Researcher: The surface this binder covers, on an inorganic diphosphatase from the Terrabacteria group, is a helical stretch and the loops beside it. The binder is a helical minibinder of 66 residues.

Target sequence: MENYLGKRVNVIIDRPLGSNHPKYNLIYTLNYGYIPNTISGDGKEFDCYIIGEFEPLKKYEGYVVAIIKRENDVEDKLVVCREFNKYNKDQIKSLVEFQERFFKSQVVTMIK

Starting binder: SSELFKVFLEMQRVLQEGDPNAKEELIKLFNRFKQLLEEQNAEDDDFFQLMYKIIKRIVERLQEQQ

A model of the two together, with the target as the first chain:
């Protein structure tokens, strides 16, 4: 997963900003989706948070600017943004807190 | 700065808890967030503007569901 840092990716949004999770009382405060044709440790495509956007989307092209490392590595998430270095770790952490508050995780950014 | 972060996180907490009073509390916090942006001269800060716009969109959706 770390080899995705800095790469340009195409994301399909399946949880648009403002949408409700189908089972839990969770409202998405970011667009959330996946990178098609990828395989994570649990056999599913890589999940992604989109940051820097404030409208609901259907798709997004951007760069992987961070990884959310959960204690269970099979559930790590990518963070995708139009621009590099626009948001620091604390800002990214606050943006993903709506879902990540339920997990022990850390933000890993690109080293430049 | 830190107060703006605290208010944003509180808004997310309130939004996610599903409390019957969540809409009213969220709107109060959102109005406080707007006031803090002005008081701290943070209206031109890209990150706080992103926060503002995200919550504004969600508040608008909640108000449309009445």
């Amino acid at each position: 997963m770390e080899n995705y840092l800095g790469k340009r990716v195409n994301v399909i949004i399946d949880r648009p900003l403002g949408s409700n999770h189908p089972k839990y009382n969770l409202i998405y405060t970011l667009n959330y989706g996946y990178i098609p044709n990828t395989i994570s440790g649990d056999g599913k495509e890589f999940d992604c948070y989109i940051i820097g956007e404030f409208e609901p989307l259907k798709k997004y092209e951007g760069y992987v600017v961070a990884i959310i490392k959960r204690e269970n590595d099979v559930e790590d998430k990518l963070v995708v943004c139009r621009e590099f270095n626009k948001y620091n770790k604390d800002q990214i952490k606050s943006l993903v807190e709506f879902q990540e508050r339920f997990f022990k995780s850390q933000v890993v950014t690109m080293i430049k | 700065s830190s107060e703006l972060f605290k208010v944003f996180l509180e808004m997310q907490r309130v939004l996610q808890e599903g409390d019957p009073n969540a809409k009213e509390e969220l709107i109060k916090l959102f109005n406080r967030f707007k006031q803090l942006l002005e008081e701290q001269n943070a209206e031109d800060d890209d990150f706080f503007q992103l926060m503002y716009k995200i919550i504004k969109r969600i508040v608008e959706r909640l108000q449309e569901q009445q």

How do the two fit together?

Modeller: The binder's first helix runs along the target's helical stretch at Ser94, Leu95 and Phe98, reaching the loop around Ile27. Its third helix covers target loop residues including Gly18, Phe54 and Tyr87. All structures and outcomes here are computed, and none has been confirmed by experiment.

Researcher: What does L15V/F47Q do to the starting design?

Modeller: It ranks far worse. Binder Leu15 rests against target Ile27, and binder Phe47 against target Tyr87, Gln91 and Leu95. Shortening one and making the other polar plausibly removes hydrophobic contact from both helices. The variant cannot be placed reliably, however, and neither edit can be blamed alone.

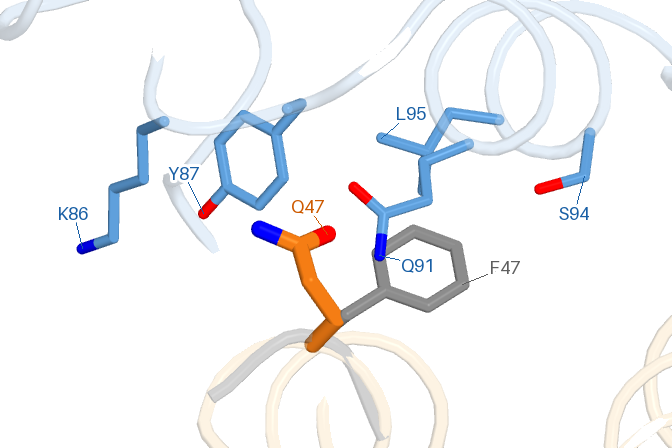
F47Q is laid onto the earlier pose near target Tyr87, Gln91 and Leu95, with the old side chain gray, the new orange and target residues blue. Here and below, any dashes link polar atoms that lie close in one sampled model; the description keeps to bonds found in a majority of the models.

Researcher: And F5Y/R13D/L50Y?

Modeller: That comes out ahead in the prediction and becomes the parent sequence. In the first helix, Arg13 only grazes target Arg101, a like charge, whereas Asp13 forms a salt bridge with it. In the third, Tyr50 keeps leucine's packing, including target Phe54, Tyr87 and Leu95, and adds hydrogen bonds to the backbone of target Gly52 and Glu53. Binder Tyr5 keeps target Ser94 but loses Gln91. The new polar contacts are a likely explanation, though this trial cannot divide the credit.

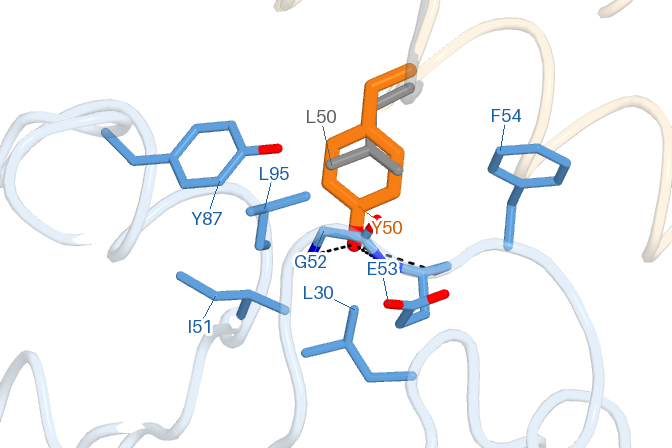
L50Y is shown with target Gly52, Glu53, Phe54, Tyr87 and Leu95.

Researcher: How does Q16E/I58R fare?

Modeller: It falls far behind the parent sequence. Binder Gln16 hydrogen bonds to target Arg101 and touches Phe102, while binder Ile58 sits against target Thr29. A long, charged arginine may fit poorly there, but without a dependable pose for the variant, that remains a guess.

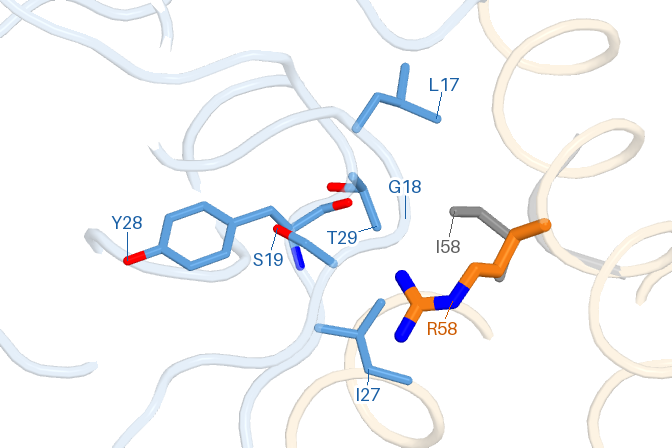
I58R is laid onto the earlier pose near target Leu17, Gly18 and Thr29.

Researcher: What about A22M/Y52L?

Modeller: This ranks better, and both edits are carried forward. Ala22, in the binder's second helix, has no steady target contact, but the longer methionine reaches target Ile27, a suitable nonpolar partner. Binder position 52 makes no lasting contact with either side chain, and binder Ile54 loses target Thr29. Methionine's reach may explain the gain, although an indirect effect of Leu52 is possible.

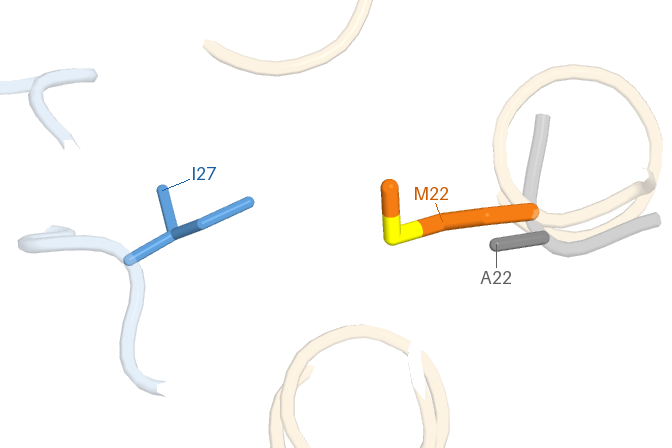
A22M is shown beside target Ile27.

Researcher: What happens with Q12N alone?

Modeller: It comes out ahead and joins the parent sequence. In the first helix, Gln12 hydrogen bonds to target Thr29. Asparagine, one carbon shorter, bonds to target Glu97 instead and still lies against Phe98. Binder Leu9 also regains contact with target Ser94, so the shorter amide may let the two helices sit together more comfortably.

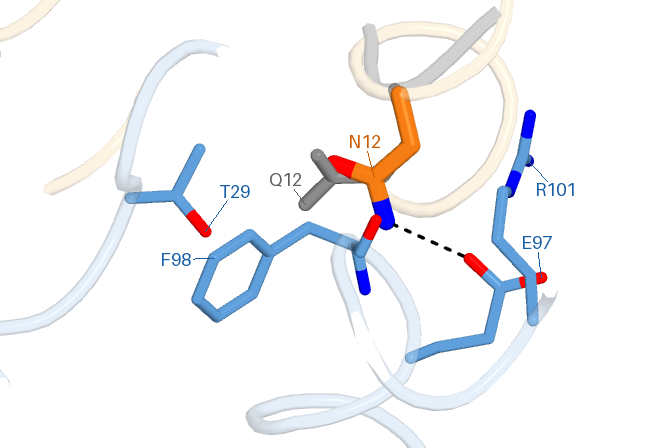
Q12N is shown among target Thr29, Glu97, Phe98 and Arg101.

Researcher: And L9F?

Modeller: The prediction is about level, so leucine stays. Both side chains lie against target Ser94 and Glu97. Binder Phe9 adds a hydrogen bond from its backbone to target Arg101, while binder Arg61 loses its packing against target Gly18. The larger ring brings no evident net benefit.

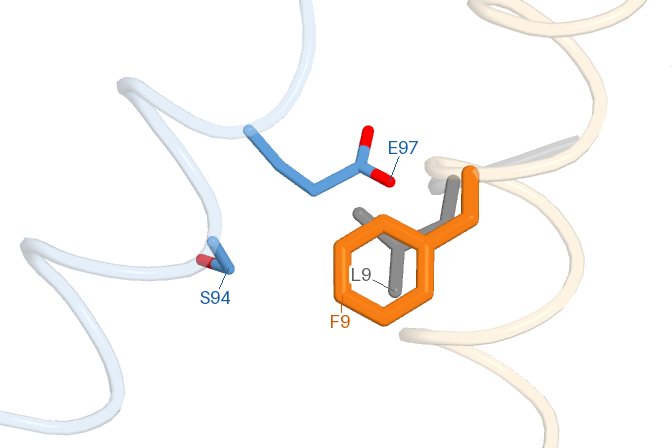
L9F is shown with target Ser94 and Glu97.

Researcher: Where does M11H land?

Modeller: Behind the parent sequence. Met11, in the first helix, leans on target Thr29, which histidine hardly reaches, and binder Leu15 loses target Ile27. A flexible, nonpolar chain seems to suit this loop better than a rigid, polar ring.

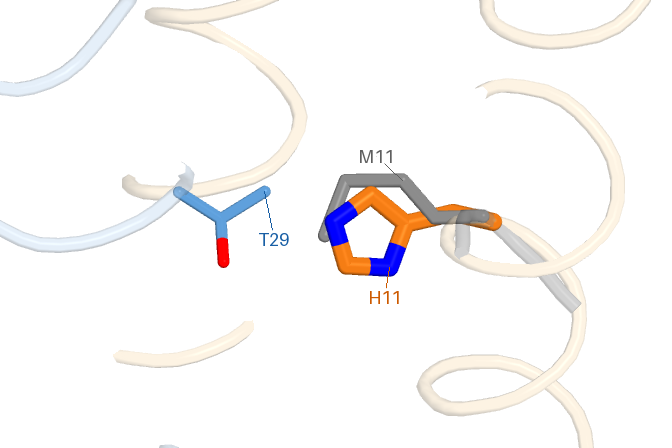
M11H is shown beside target Thr29.

Researcher: What comes of L9P/R61K?

Modeller: The pair ranks worse. Binder Pro9 keeps target Glu97, but both it and binder Tyr5 lose target Ser94, even as new backbone hydrogen bonds reach target Arg101. Binder Lys61 lacks arginine's hydrogen bond to the backbone of target Gly18. Proline tends to distort helices, which makes it a suspect, though this trial does not isolate it.

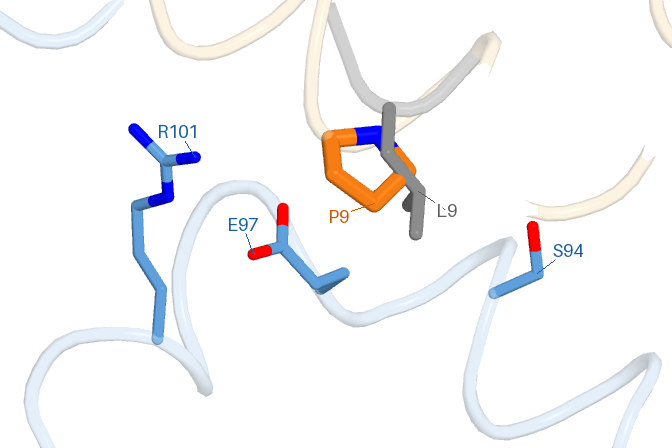
L9P is shown with target Ser94, Glu97 and Arg101.

Researcher: How about N12M/I58M/R61Q?

Modeller: That comes out behind. Binder Met12 touches target Thr29 but gives up asparagine's hydrogen bond to Glu97 and its contact with Phe98. In the third helix, Met58 spreads from target Thr29 onto Leu17 and Gly18, and Gln61 preserves arginine's contacts. Binder Phe8, Leu9 and Met11 each lose a contact, so disturbance along the first helix may outweigh the added packing.

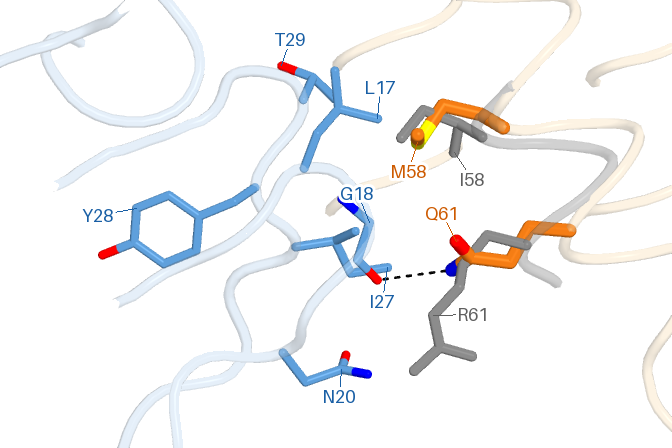
I58M/R61Q is shown near target Leu17, Gly18 and Thr29.

Researcher: And Y5F/D13I/Q65N?

Modeller: It ranks worse. Binder Phe5 adds target Asp90 and Gln91 to its Ser94 contact, but binder Ile13 cannot form the salt bridge with target Arg101, and binder Asn12 loses its bond to target Glu97. Position 65, at the binder's end, gives up only a faint touch on target Asn20. The lost polar pairings are a plausible cause.

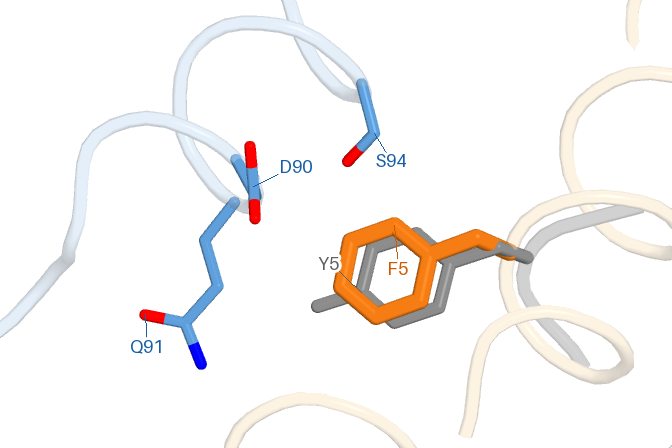
Y5F is shown with target Asp90, Gln91 and Ser94.

Researcher: What does E17F do?

Modeller: The prediction puts it behind. Binder Glu17 only brushes target Asn25, while phenylalanine settles against target Phe102. Binder Gln16 and Ile54 gain contacts too, but binder Phe8, Leu9 and Met11 lose target Leu95, Ser94 and Thr29, respectively. A new contact at one end of the helix may come at the expense of the rest.

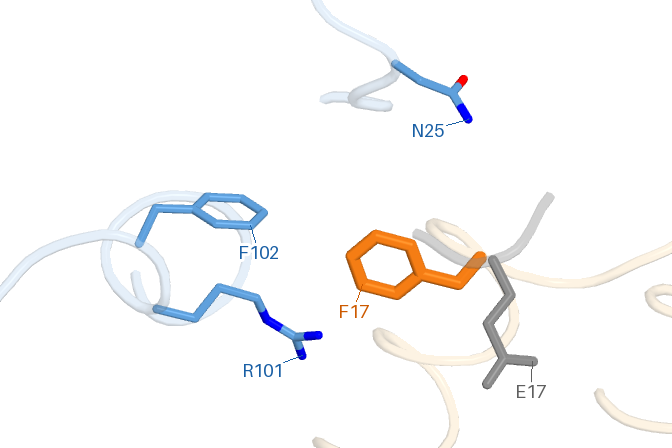
E17F is shown near target Asn25, Arg101 and Phe102.

Researcher: What about R61K by itself?

Modeller: It ranks about the same, and arginine stays. Lysine still lies against target Gly18 without the backbone hydrogen bond, so that bond appears dispensable. This points to proline as the main problem in L9P/R61K.

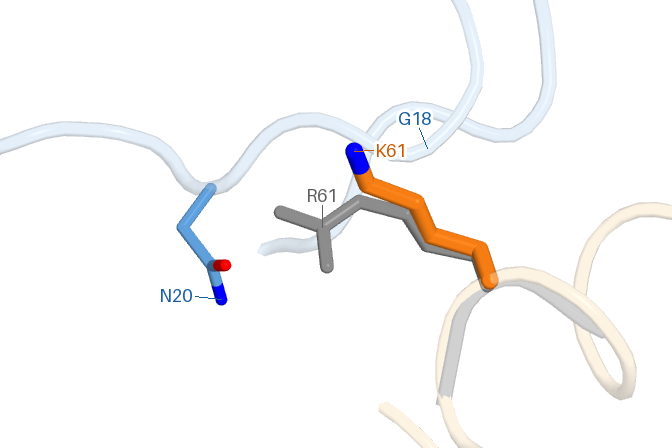
R61K is shown with target Gly18 and Asn20.

Researcher: And D13S?

Modeller: The ranking is essentially unchanged, so aspartate is kept. Serine replaces the salt bridge to target Arg101 with a hydrogen bond. A small polar partner may be enough here, even without a charge, and isoleucine offers neither interaction.

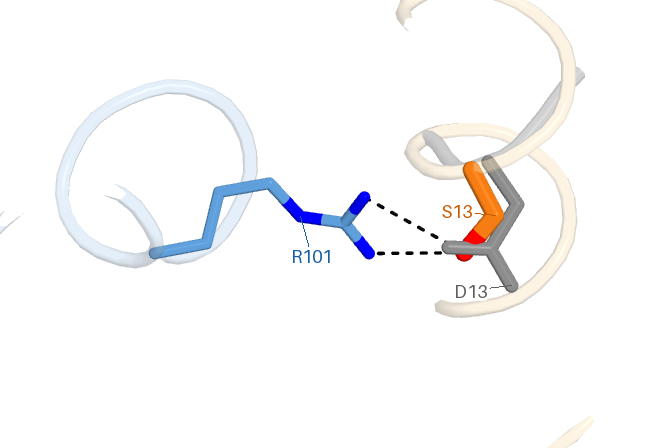
D13S is shown beside target Arg101.

Researcher: How does L9M/G18L/R61S do?

Modeller: It comes out far behind. Binder Met9 keeps leucine's contacts. The binder's own Gly18, in a loop, scarcely meets target Asn25, whereas leucine there contacts both Asn25 and Ile27. Binder Ser61 all but loses the target's Gly18, and binder Phe8, Met11 and Asn12 each lose a contact. Replacing a flexible glycine may strain the binder's loop, and serine may be too short at 61, but these effects cannot be separated.

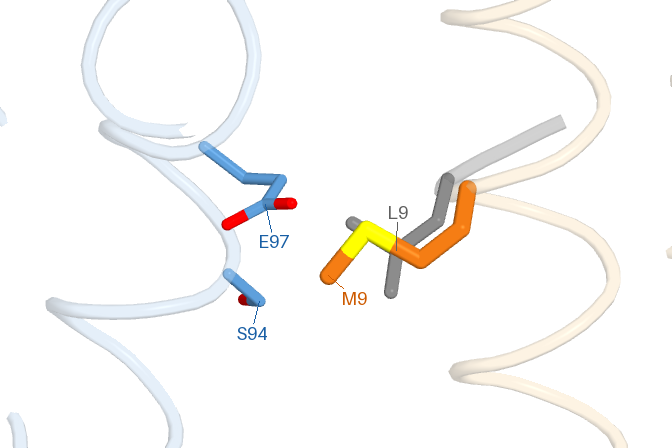
L9M is shown with target Ser94 and Glu97.

Researcher: What is the result for L9I/L15I/Q16I?

Modeller: Roughly a tie, leaving the parent sequence in place. Binder Ile9 keeps target Ser94 and Glu97, and binder Ile15 keeps target Ile27 while adding Leu26. Binder Ile16 loses the hydrogen bond to target Arg101, but also gains Leu26 and retains Phe102 and the backbone bond to Asn25. Extra nonpolar packing may offset the missing bond.

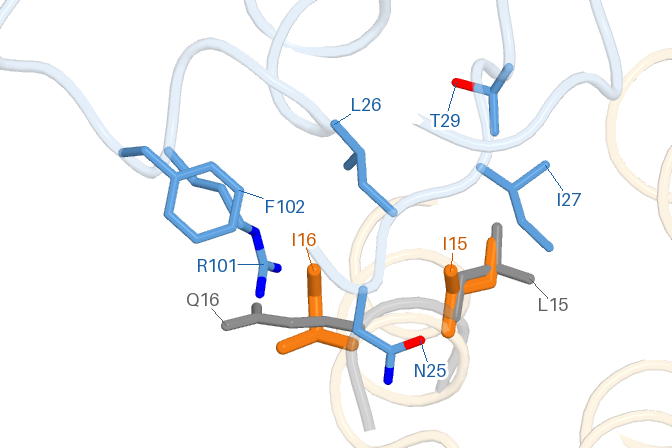
L15I/Q16I is shown near target Asn25, Leu26, Ile27, Arg101 and Phe102.

Researcher: And N21D/Y50H/R61K?

Modeller: This ranks worse. Binder His50 keeps the hydrogen bond to the backbone of target Gly52 but loses both the bond and the packing at Glu53. Binder loop position 21 has no steady contact either way, and Lys61 again drops its bond to target Gly18. Since R61K alone is neutral, histidine's shorter reach is a likely cause, though Asp21 cannot be excluded.

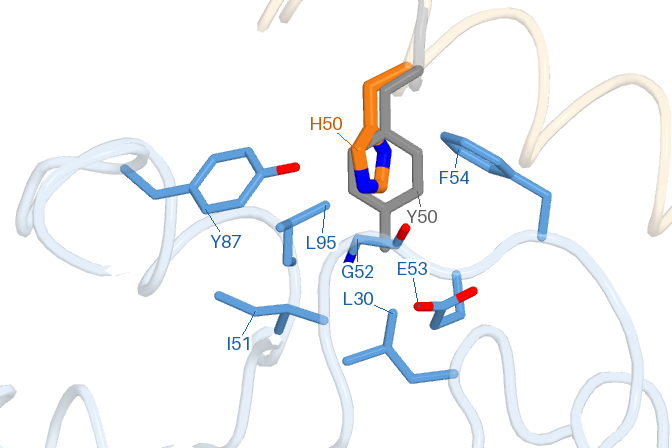
Y50H is shown with target Gly52, Glu53, Phe54 and Tyr87.

Researcher: What does Y50E do?

Modeller: It comes out behind in the prediction. Glutamate forms a salt bridge with target Lys86 and a hydrogen bond to Tyr87, but loses target Gly52, Glu53 and Leu95, including both backbone bonds. Binder Phe8 loses Leu95 as well. The site seems to prefer a ring that fills it over a new charge pair.

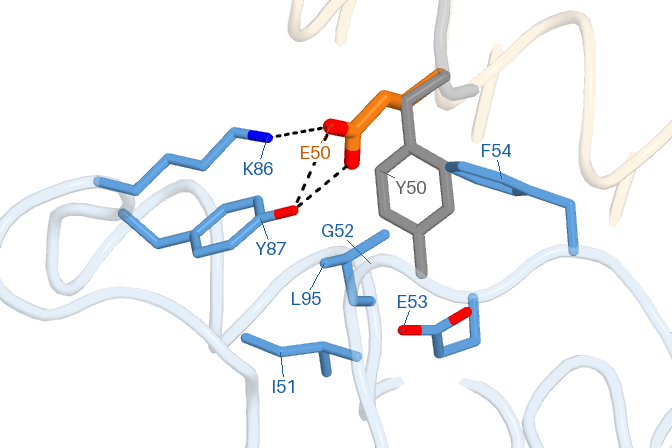
Y50E is shown with target Phe54, Lys86, Tyr87 and Leu95.

Researcher: Which design is best overall?

Modeller: The one carrying F5Y/Q12N/R13D/A22M/L50Y/Y52L. It ranks far better than the start, and its interface is predicted with confidence.

Final binder: SSELYKVFLEMNDVLQEGDPNMKEELIKLFNRFKQLLEEQNAEDDDFFQYMLKIIKRIVERLQEQQ

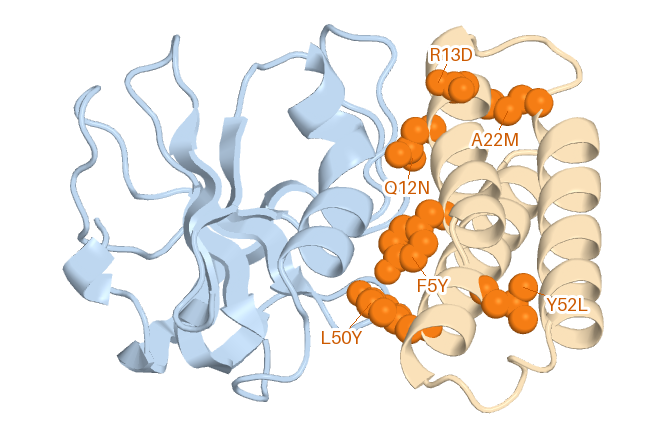
The whole final complex is shown with the target pale blue, the binder pale orange and side chains that differ from the start as orange spheres.

Researcher: So what does this target want from a binder?

Modeller: On the binder's third helix, the predictions favor tyrosine at 50, with its ring against target Phe54, Tyr87 and Leu95 and hydrogen bonds to the backbone of Gly52 and Glu53. Binder Phe47 and Ile58 supply nonpolar packing, and binder Arg57 pairs with target Glu55, though none is tested alone. At 61, either arginine or lysine reaches target Gly18.

On the first helix, they favor asparagine at 12 for target Glu97, aspartate or serine at 13 for target Arg101, and methionine at 11 for target Thr29. Nonpolar side chains at 8, 9 and 15 complete that face, with some freedom of shape at 9. Methionine at binder position 22 is favored together with leucine at 52.

The predictions argue against proline in the first helix, histidine at 11, phenylalanine at 17 and glutamate at 50. Combined edits also suggest caution over glutamine at 47, histidine at 50, arginine at 58 and replacing the binder's Gly18. Added contacts often fail to help when the first helix loses its modelled packing against target Leu95 and Thr29.